# Designing a nanobody against a RiboL-PSP-HEPN domain protein

The starting design is a 126-residue nanobody that meets its target, a RiboL-PSP-HEPN domain-containing protein from Eubacteriales, through CDR2 and CDR3. All structures and binding outcomes here are computational predictions, not measurements.

Target: MQEFDEFAVDLFEEATRFFEKANESKSDEEKKAYLHASILLGMSSLEAFLNAIAEELLVRPDLPLQEQAILAEKDIKFNKGKFELGNQLKIYRVIDRIEFLYCKFSGKIITNADLWHQNIKQSISLRNSLIHPKNLVAINEKQAENVLKSILDTVNQLYLSIYRKGLPIYLKGLQSKLSF

Starting nanobody: EVQLVESGGGLVQAGDSLRLSCTASGRTSSDWAYAWFRQAPGKEREFVSVILPSAGVTDYADSVRGRFSISADSAKNTVYLQMNSLKPEDTAVYYCAVAPPSFRFPAYKASSYDHWGQGTQVTVSS

Folding the sequences together gives this model.
């Protein structure tokens, strides 16, 4: 029943396990490494969730071409007198895909009252800062915790909007099923 | 400073319905998780139901799924547990509990909750 999101869930379980390892570490170097891994794997799981949702939606009939392009991350081409989905990759920002899915399937606009949206934007910004050569901000446990929570909140909002049911792992919190 | 007041308990017959209320005062919000737990005599406190009103998420223990329904009224800072088709094994003291948003530990664990009410007795006679 949940096969379409299994890979994304596995990545999230890995991210939460590294978060637990960071909390168990006594060395600042180990803690930093585990926190970085947790954040990067967590963001990877978010993207995997988006890709899994997109794949599920693309088999449905009657999506407008522009929406197919956003979901498939493909360009649109003109061929033999009609527009169709192209073959070239067109990368969309993670936040753009999230906003599209939420707005289309919830029928709502996003406002400043939507804390889940504010939080995931902050988490994406934090992830981006981790890959810049001049990032001097030390990452702490609270920041990683907030990233992981924001991912659960965001995916849960998308599940409620698209499937009318919450994300099954939402209420497990950040406890991982993995041990190592 | 957070206080929870449960109400609505009582004595009913098997098959009856009952609605419990939990009103929170102090510094809580609709972002917080609200849960019901229950404890029968001689048993450990067990999870019954949880709602995260702003996230739109609910869950239930298997023993009550399909019979109990949790809901929230954010304007009144109150959550409700509608208990239908009551059975004698539902007899327990029912506790309301709250936790800040986004769990670090599973929401069905009592240890995840910071504040508890004093409980309301529900007794179901056969």

Numbering runs sequentially along each chain, without an antibody scheme. In CDR2, Val50, Leu52, Val57 and Asp59 gather around target Leu171, with Leu52 and Val57 also meeting Tyr170. In CDR3, Ser102 hydrogen-bonds to target Lys149, and Pro106 rests on Lys172 and Gln175. Binder Arg104 lies against target Phe19 and forms a salt bridge with Glu145, while binder residues 104 and 107 make backbone hydrogen bonds with target Leu174 and Leu171, respectively.

Each round mutates the nanobody and compares it with the parent sequence, the best design so far.

## Round 1: Gly56→Thr + Arg104→Tyr

The modelled interface deteriorates sharply, and no reliable pose emerges. Gly56 only grazed target Leu160, whereas Arg104 held a salt bridge to Glu145 that tyrosine cannot make. Either mutation could be responsible.

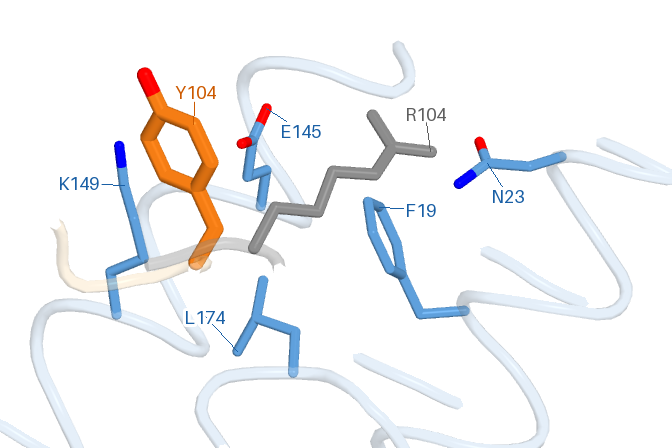
Arg104→Tyr near target Phe19, Glu145 and Leu174, with the old side chain gray, the new one orange and target residues blue. Throughout, dashed lines are the polar contacts of just the one model drawn; the text follows the consensus of the predictions, so the two can differ.

## Round 2: Arg104→Ala

Alanine alone underperforms in silico, also without a dependable pose. It cannot reach target Phe19 or pair with Glu145, so the starting design probably relies on those arginine contacts.

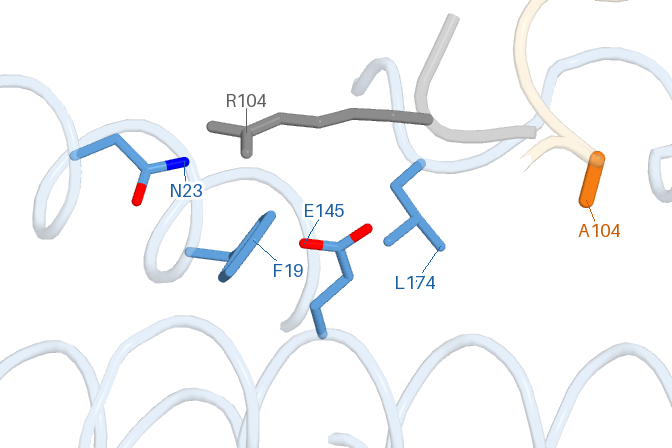
Arg104→Ala laid onto the parent's pose, near target Phe19, Glu145 and Leu174.

## Round 3: Thr28→Ile + Tyr34→Lys + Ala55→Lys

This trio is predicted to boost binding and becomes the parent sequence. The CDR1 positions, 28 and 34, make no lasting target contact before or after. Ala55 skimmed the surface, but Lys55 lies against target Tyr170 and makes a backbone hydrogen bond with Asn156.

Binder Gly56 gains a backbone bond to target Gly166, Val57 reaches Leu167 and Phe105 meets Tyr170, while Ser102 loses its bond to Lys149. Lys55 is a plausible contributor, but this round does not isolate it.

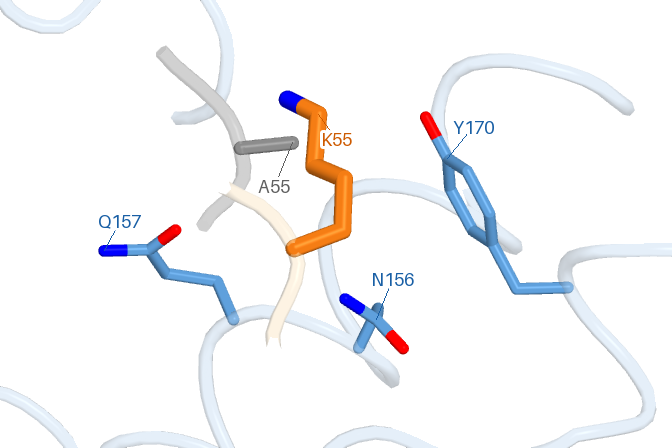
Ala55→Lys beside target Asn156, Gln157 and Tyr170.

## Round 4: Lys55→Leu + Asp59→Leu

The leucine pair is far inferior by the score and cannot be placed with confidence. Both mutations remove a charge. Asp59 in CDR2 only brushed the target, so giving up Lys55 beside target Asn156 and Tyr170 is the likelier cause.

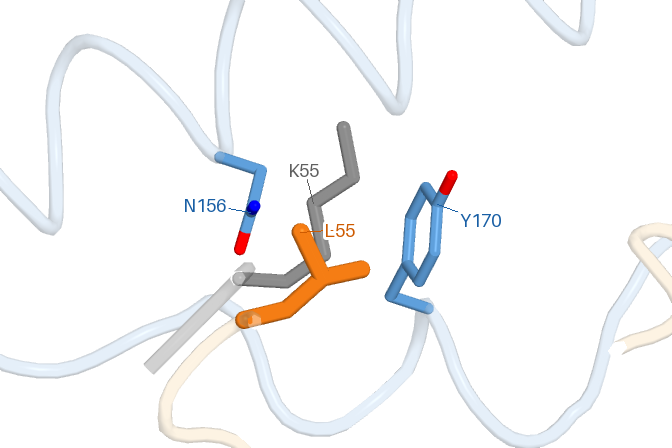
Lys55→Leu beside target Asn156 and Tyr170.

## Round 5: Val57→Phe + Thr58→Ile + Pro106→Met

The modelled interaction gets weaker, and the nanobody adopts another pose. Val57 covered target Gly166, Leu167 and Leu171, whereas Phe57 meets Leu171 and Lys172. Position 58 loses its faint contact, and position 106 leaves target Lys172 and Gln175 for Glu20 and Glu24. Added bulk or the loss of proline's rigidity may explain the move.

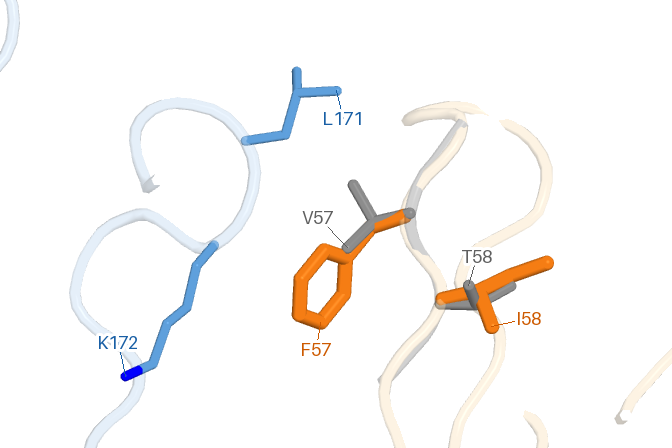
Val57→Phe + Thr58→Ile near target Leu171 and Lys172, with the old binder laid onto the new pose.

## Round 6: Val57→Phe

By itself, this mutation is predicted to diminish binding greatly, with no trustworthy pose. Valine fits against target Gly166, Leu167 and Leu171, where an aromatic ring is probably too large.

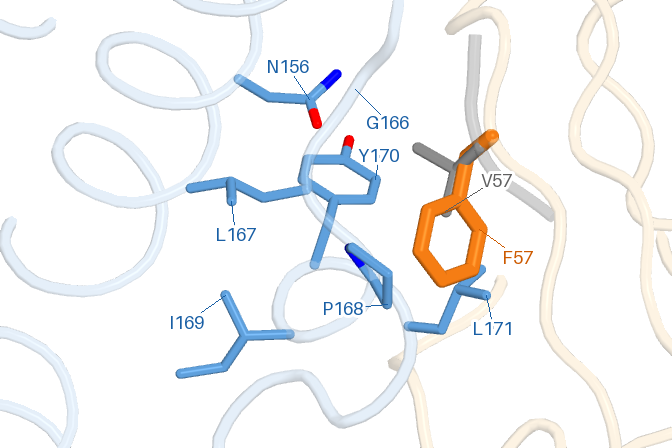
Val57→Phe laid onto the parent's pose, beside target residues Gly166 to Leu171.

## Round 7: Ser54→Lys + Gly56→His + Phe105→Tyr

The variant is inferior by the score. In CDR2, Lys54 loses serine's light touch on target Leu160, while His56 reaches that residue and keeps the bond to Gly166. Phe105 lay on target Tyr170, Leu171 and Gly173, but Tyr105 merely grazes Lys172 and Gly173.

Binder Lys55 gains bonds to target Asp153 and Tyr170, and Phe103 also meets Tyr170. The contacts single out no cause.

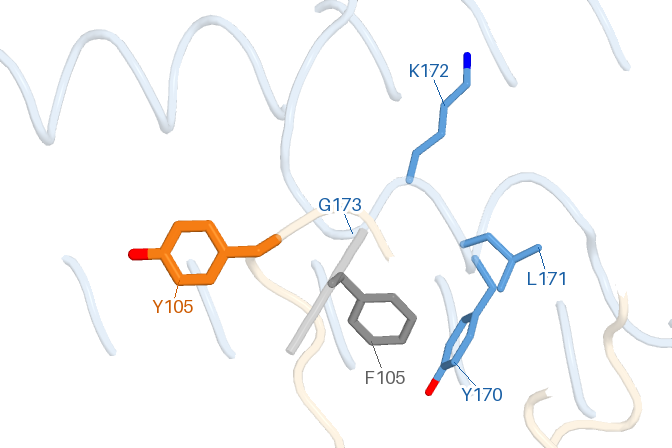
Phe105→Tyr beside target Tyr170, Leu171, Lys172 and Gly173.

## Round 8: Lys55→Tyr + Pro106→Arg + Tyr108→Arg

Predicted binding diminishes steeply, and the pose is uncertain. Tyrosine replaces the flexible lysine at target Asn156 and Tyr170. Both arginines replace CDR3 residues that rested on target Lys172, so charge repulsion may contribute.

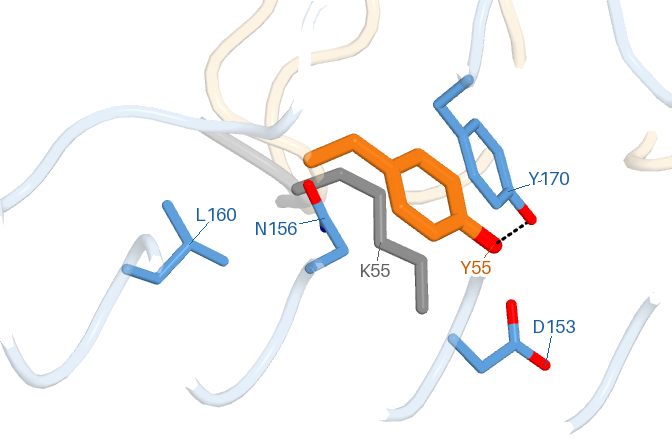
Lys55→Tyr among target Asp153, Asn156, Leu160 and Tyr170.

## Round 9: Pro101→Phe

The modelled interface improves, and Phe101 joins the parent sequence. Proline at this CDR3 position had no stable contact, whereas the new ring covers target Tyr170 and Leu171, probably burying more of their hydrophobic surface.

Binder Phe105 withdraws from the target, Phe103 gains contact with target Lys149 and Leu152, and Lys55 forms a salt bridge with Asp153. This rearrangement may supply part of the benefit.

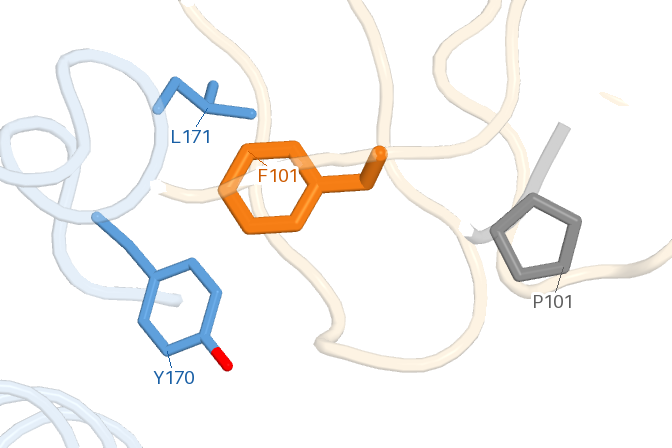
Pro101→Phe at target Tyr170 and Leu171, with the old binder laid onto the new pose.

## Round 10: Lys55→Asn

Asparagine underperforms badly in silico. It still meets target Tyr170 and hydrogen-bonds to Asn156, but cannot keep the salt bridge to Asp153. It takes over Gly56's backbone bond to target Gly166, and Val57 loses Leu167. Although binder Arg104 regains target Glu145, the result suggests that lysine's reach and charge matter more.

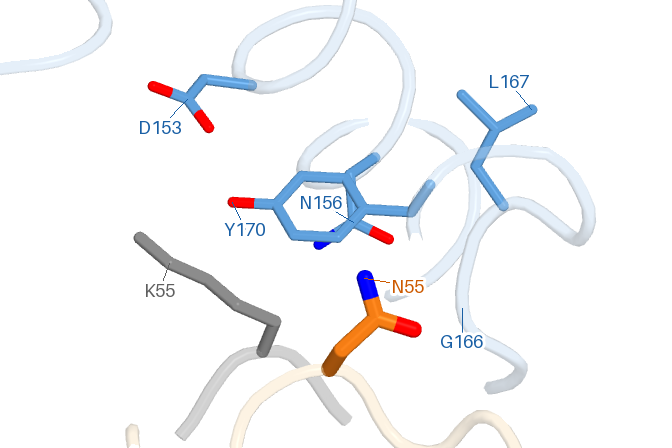
Lys55→Asn among target Asp153, Asn156, Gly166 and Tyr170.

## Round 11: Leu52→Phe

The modelled interaction gets much weaker. Both side chains meet target Tyr170 and Leu171, so the contacts offer no explanation, though the ring may crowd its neighbours.

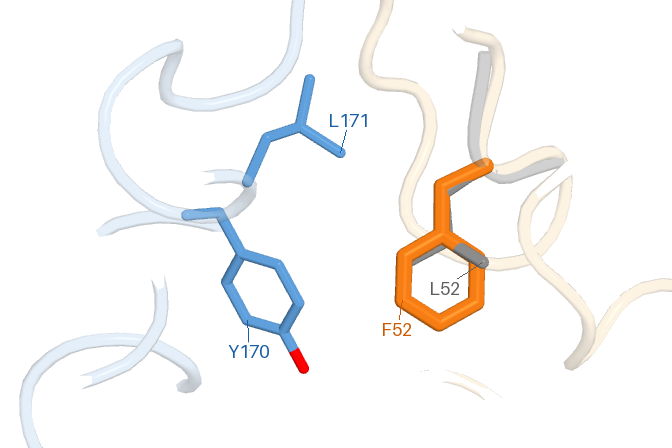
Leu52→Phe against target Tyr170 and Leu171.

## Round 12: Phe101→Ile + Ala107→Leu

Together these are far inferior by the score. Ile101 hardly reaches target Tyr170 and leaves Leu171, while Leu107 keeps alanine's packing and backbone bond at Leu171. Binder Asp59 gains target Leu171, and Phe103 loses Gly173. Losing the ring at 101 is a likely cost, though bulk at 107 may add to it.

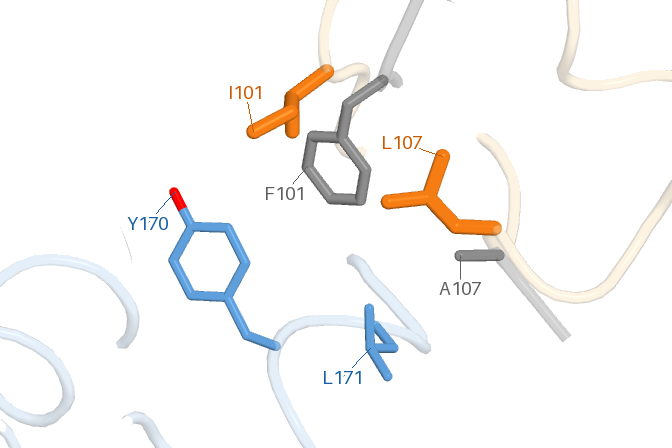
Phe101→Ile + Ala107→Leu at target Tyr170 and Leu171.

## Round 13: Lys55→Asn + Phe105→Ile + Tyr108→Asp

The modelled interface deteriorates severely, leaving no credible pose. Phe105 was already off the target, while Tyr108 rested on target Lys172. Asn55 was costly alone, and an aspartate that might pair with Lys172 does not rescue it.

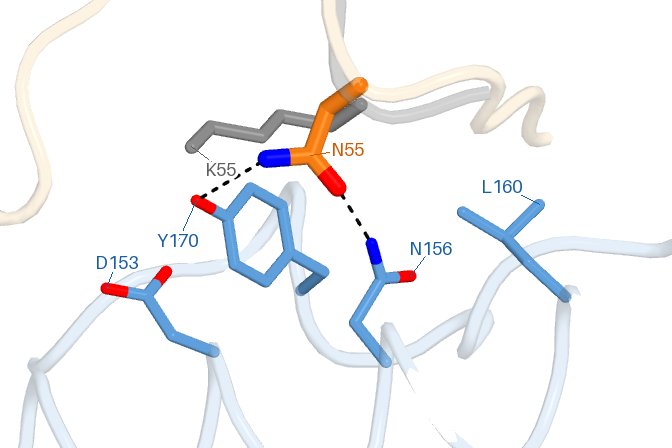
Lys55→Asn near target Asp153, Asn156, Leu160 and Tyr170.

## Round 14: Val57→Phe

In the parent sequence containing Phe101, this mutation again underperforms heavily in silico and yields no reliable pose. The space against target Gly166, Leu167 and Leu171 still appears too tight for a ring.

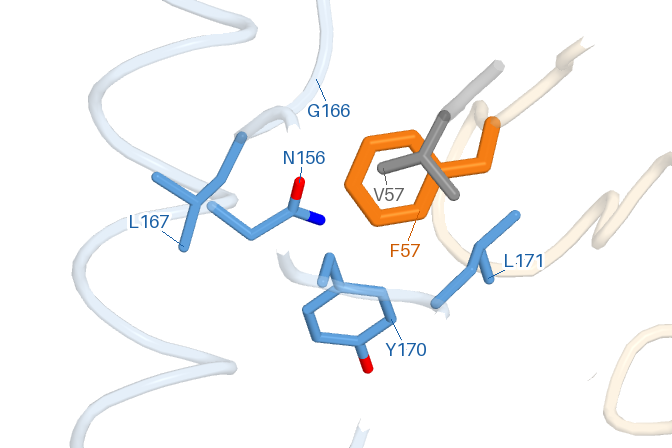
Val57→Phe beside target Gly166, Leu167, Tyr170 and Leu171.

## Round 15: Val50→Met + Gly56→Leu + Phe103→Tyr

The combination is predicted to diminish binding considerably. Met50 presses more closely on target Leu171, and Leu56 reaches Leu160 while keeping the bond to Gly166. Tyr103 retains most of phenylalanine's contacts, loses target Gly173 and adds hydrogen bonds to Asp153 and Tyr170.

These largely added contacts do not explain the decline. Crowding, or the cost of burying a hydroxyl, might.

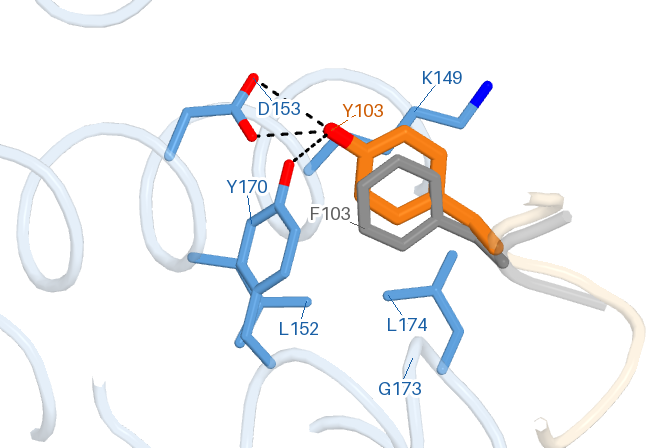
Phe103→Tyr among target Lys149, Leu152, Asp153, Tyr170 and Leu174.

## Round 16: Arg104→Ser + Phe105→Leu

This pair outperforms the parent sequence in silico and replaces it. Arg104 by now only brushed target Gln175, and Ser104 makes a backbone hydrogen bond with it. Neither residue at 105 holds a target contact. Arginine probably became dispensable once it no longer paired with target Glu145, although the two mutations' effects cannot be separated.

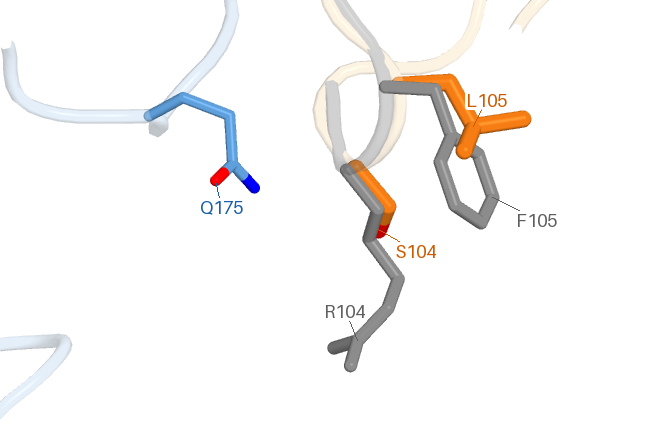
Arg104→Ser + Phe105→Leu near target Gln175.

## Round 17: Lys55→Val + Ala107→Val

With both valines, the modelled interaction gets far weaker. Val55 keeps target Asn156 and Tyr170 but loses the Asp153 salt bridge, and Val107 loses the backbone bond to Leu171. Binder Val50 and Tyr108 also lose packing, while Phe101 and Phe103 gain contacts. The missing polar bonds are plausible causes.

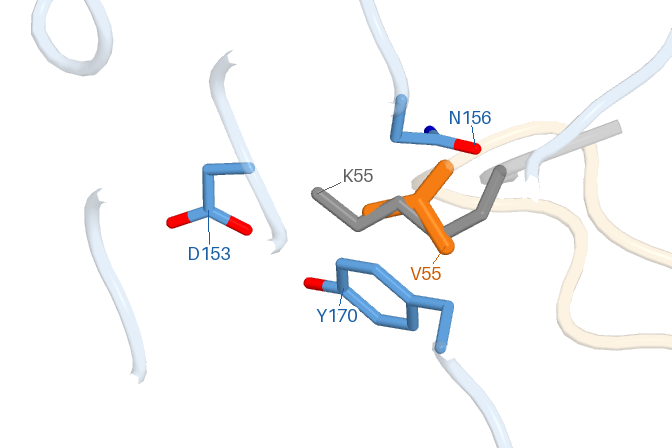
Lys55→Val beside target Asp153, Asn156 and Tyr170.

## Round 18: Phe101→Leu + Phe103→Pro

Removing both rings makes the modelled interface deteriorate markedly. Leu101 leaves target Tyr170. Pro103 keeps Lys149 and Tyr170 but loses Leu152, Gly173 and Leu174, including the backbone bond to Leu174, for which proline has no amide hydrogen to offer.

Binder Lys55 loses its salt bridge and Ser104 its hydrogen bond. New contacts from Ser104 to target Leu174 and from Lys109 to Gln175 apparently cannot compensate.

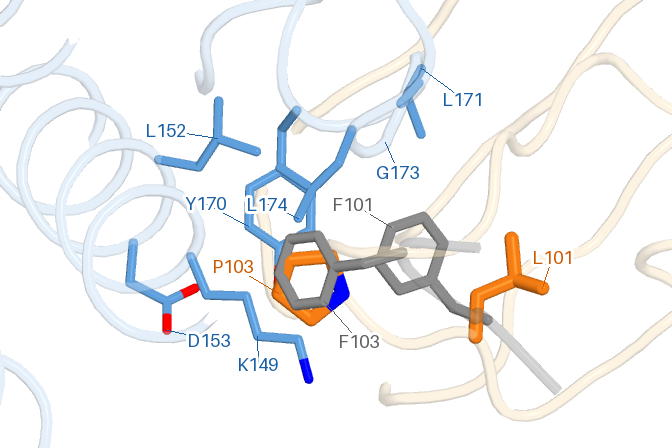
Phe101→Leu + Phe103→Pro among target Lys149, Leu152, Tyr170 and Leu174.

## The resulting design

The best design comes from round 16 and carries Thr28→Ile + Tyr34→Lys + Ala55→Lys + Pro101→Phe + Arg104→Ser + Phe105→Leu. It is far superior to the start by the score, and its interface is predicted with confidence.

Final nanobody: EVQLVESGGGLVQAGDSLRLSCTASGRISSDWAKAWFRQAPGKEREFVSVILPSKGVTDYADSVRGRFSISADSAKNTVYLQMNSLKPEDTAVYYCAVAPFSFSLPAYKASSYDHWGQGTQVTVSS

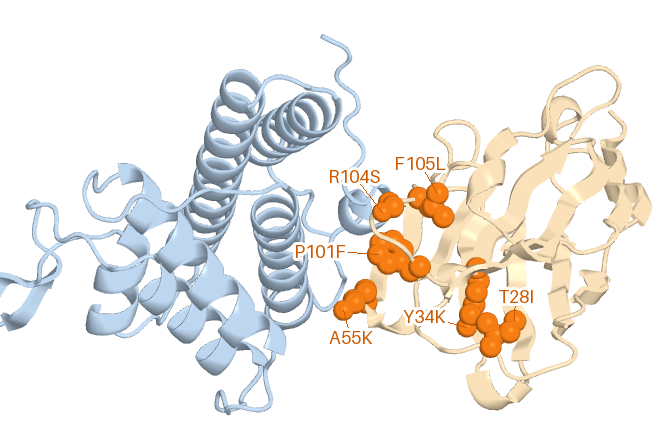
The whole final complex, with the target pale blue, the binder pale orange and side chains that differ from the start as orange spheres.

## What this target wants from a binder

The predictions favor close hydrophobic cover of target Tyr170 and Leu171, with aliphatic Leu52 and Val57 in CDR2 and aromatic Phe101 in CDR3. Binder Phe103 extends that cover to target Lys149, Leu152 and Leu174, while Pro106 and Tyr108 rest on Lys172.

They also favor a long, positively charged side chain at binder position 55, where lysine lies along target Tyr170 and reaches Asp153. Backbone bonds from binder Gly56, Phe103 and Ala107 to target Gly166, Leu174 and Leu171 appear worth preserving. Serine suits position 104, at least alongside Leu105 and once arginine's salt bridge has lapsed.

The predictions argue against phenylalanine at 52 or 57, neutral replacements for Lys55 and aliphatic replacements for Phe101. Larger residues at 56 and 107 appear only in losing combinations, so that warning is less certain. Extra contacts alone do not ensure stronger predicted binding.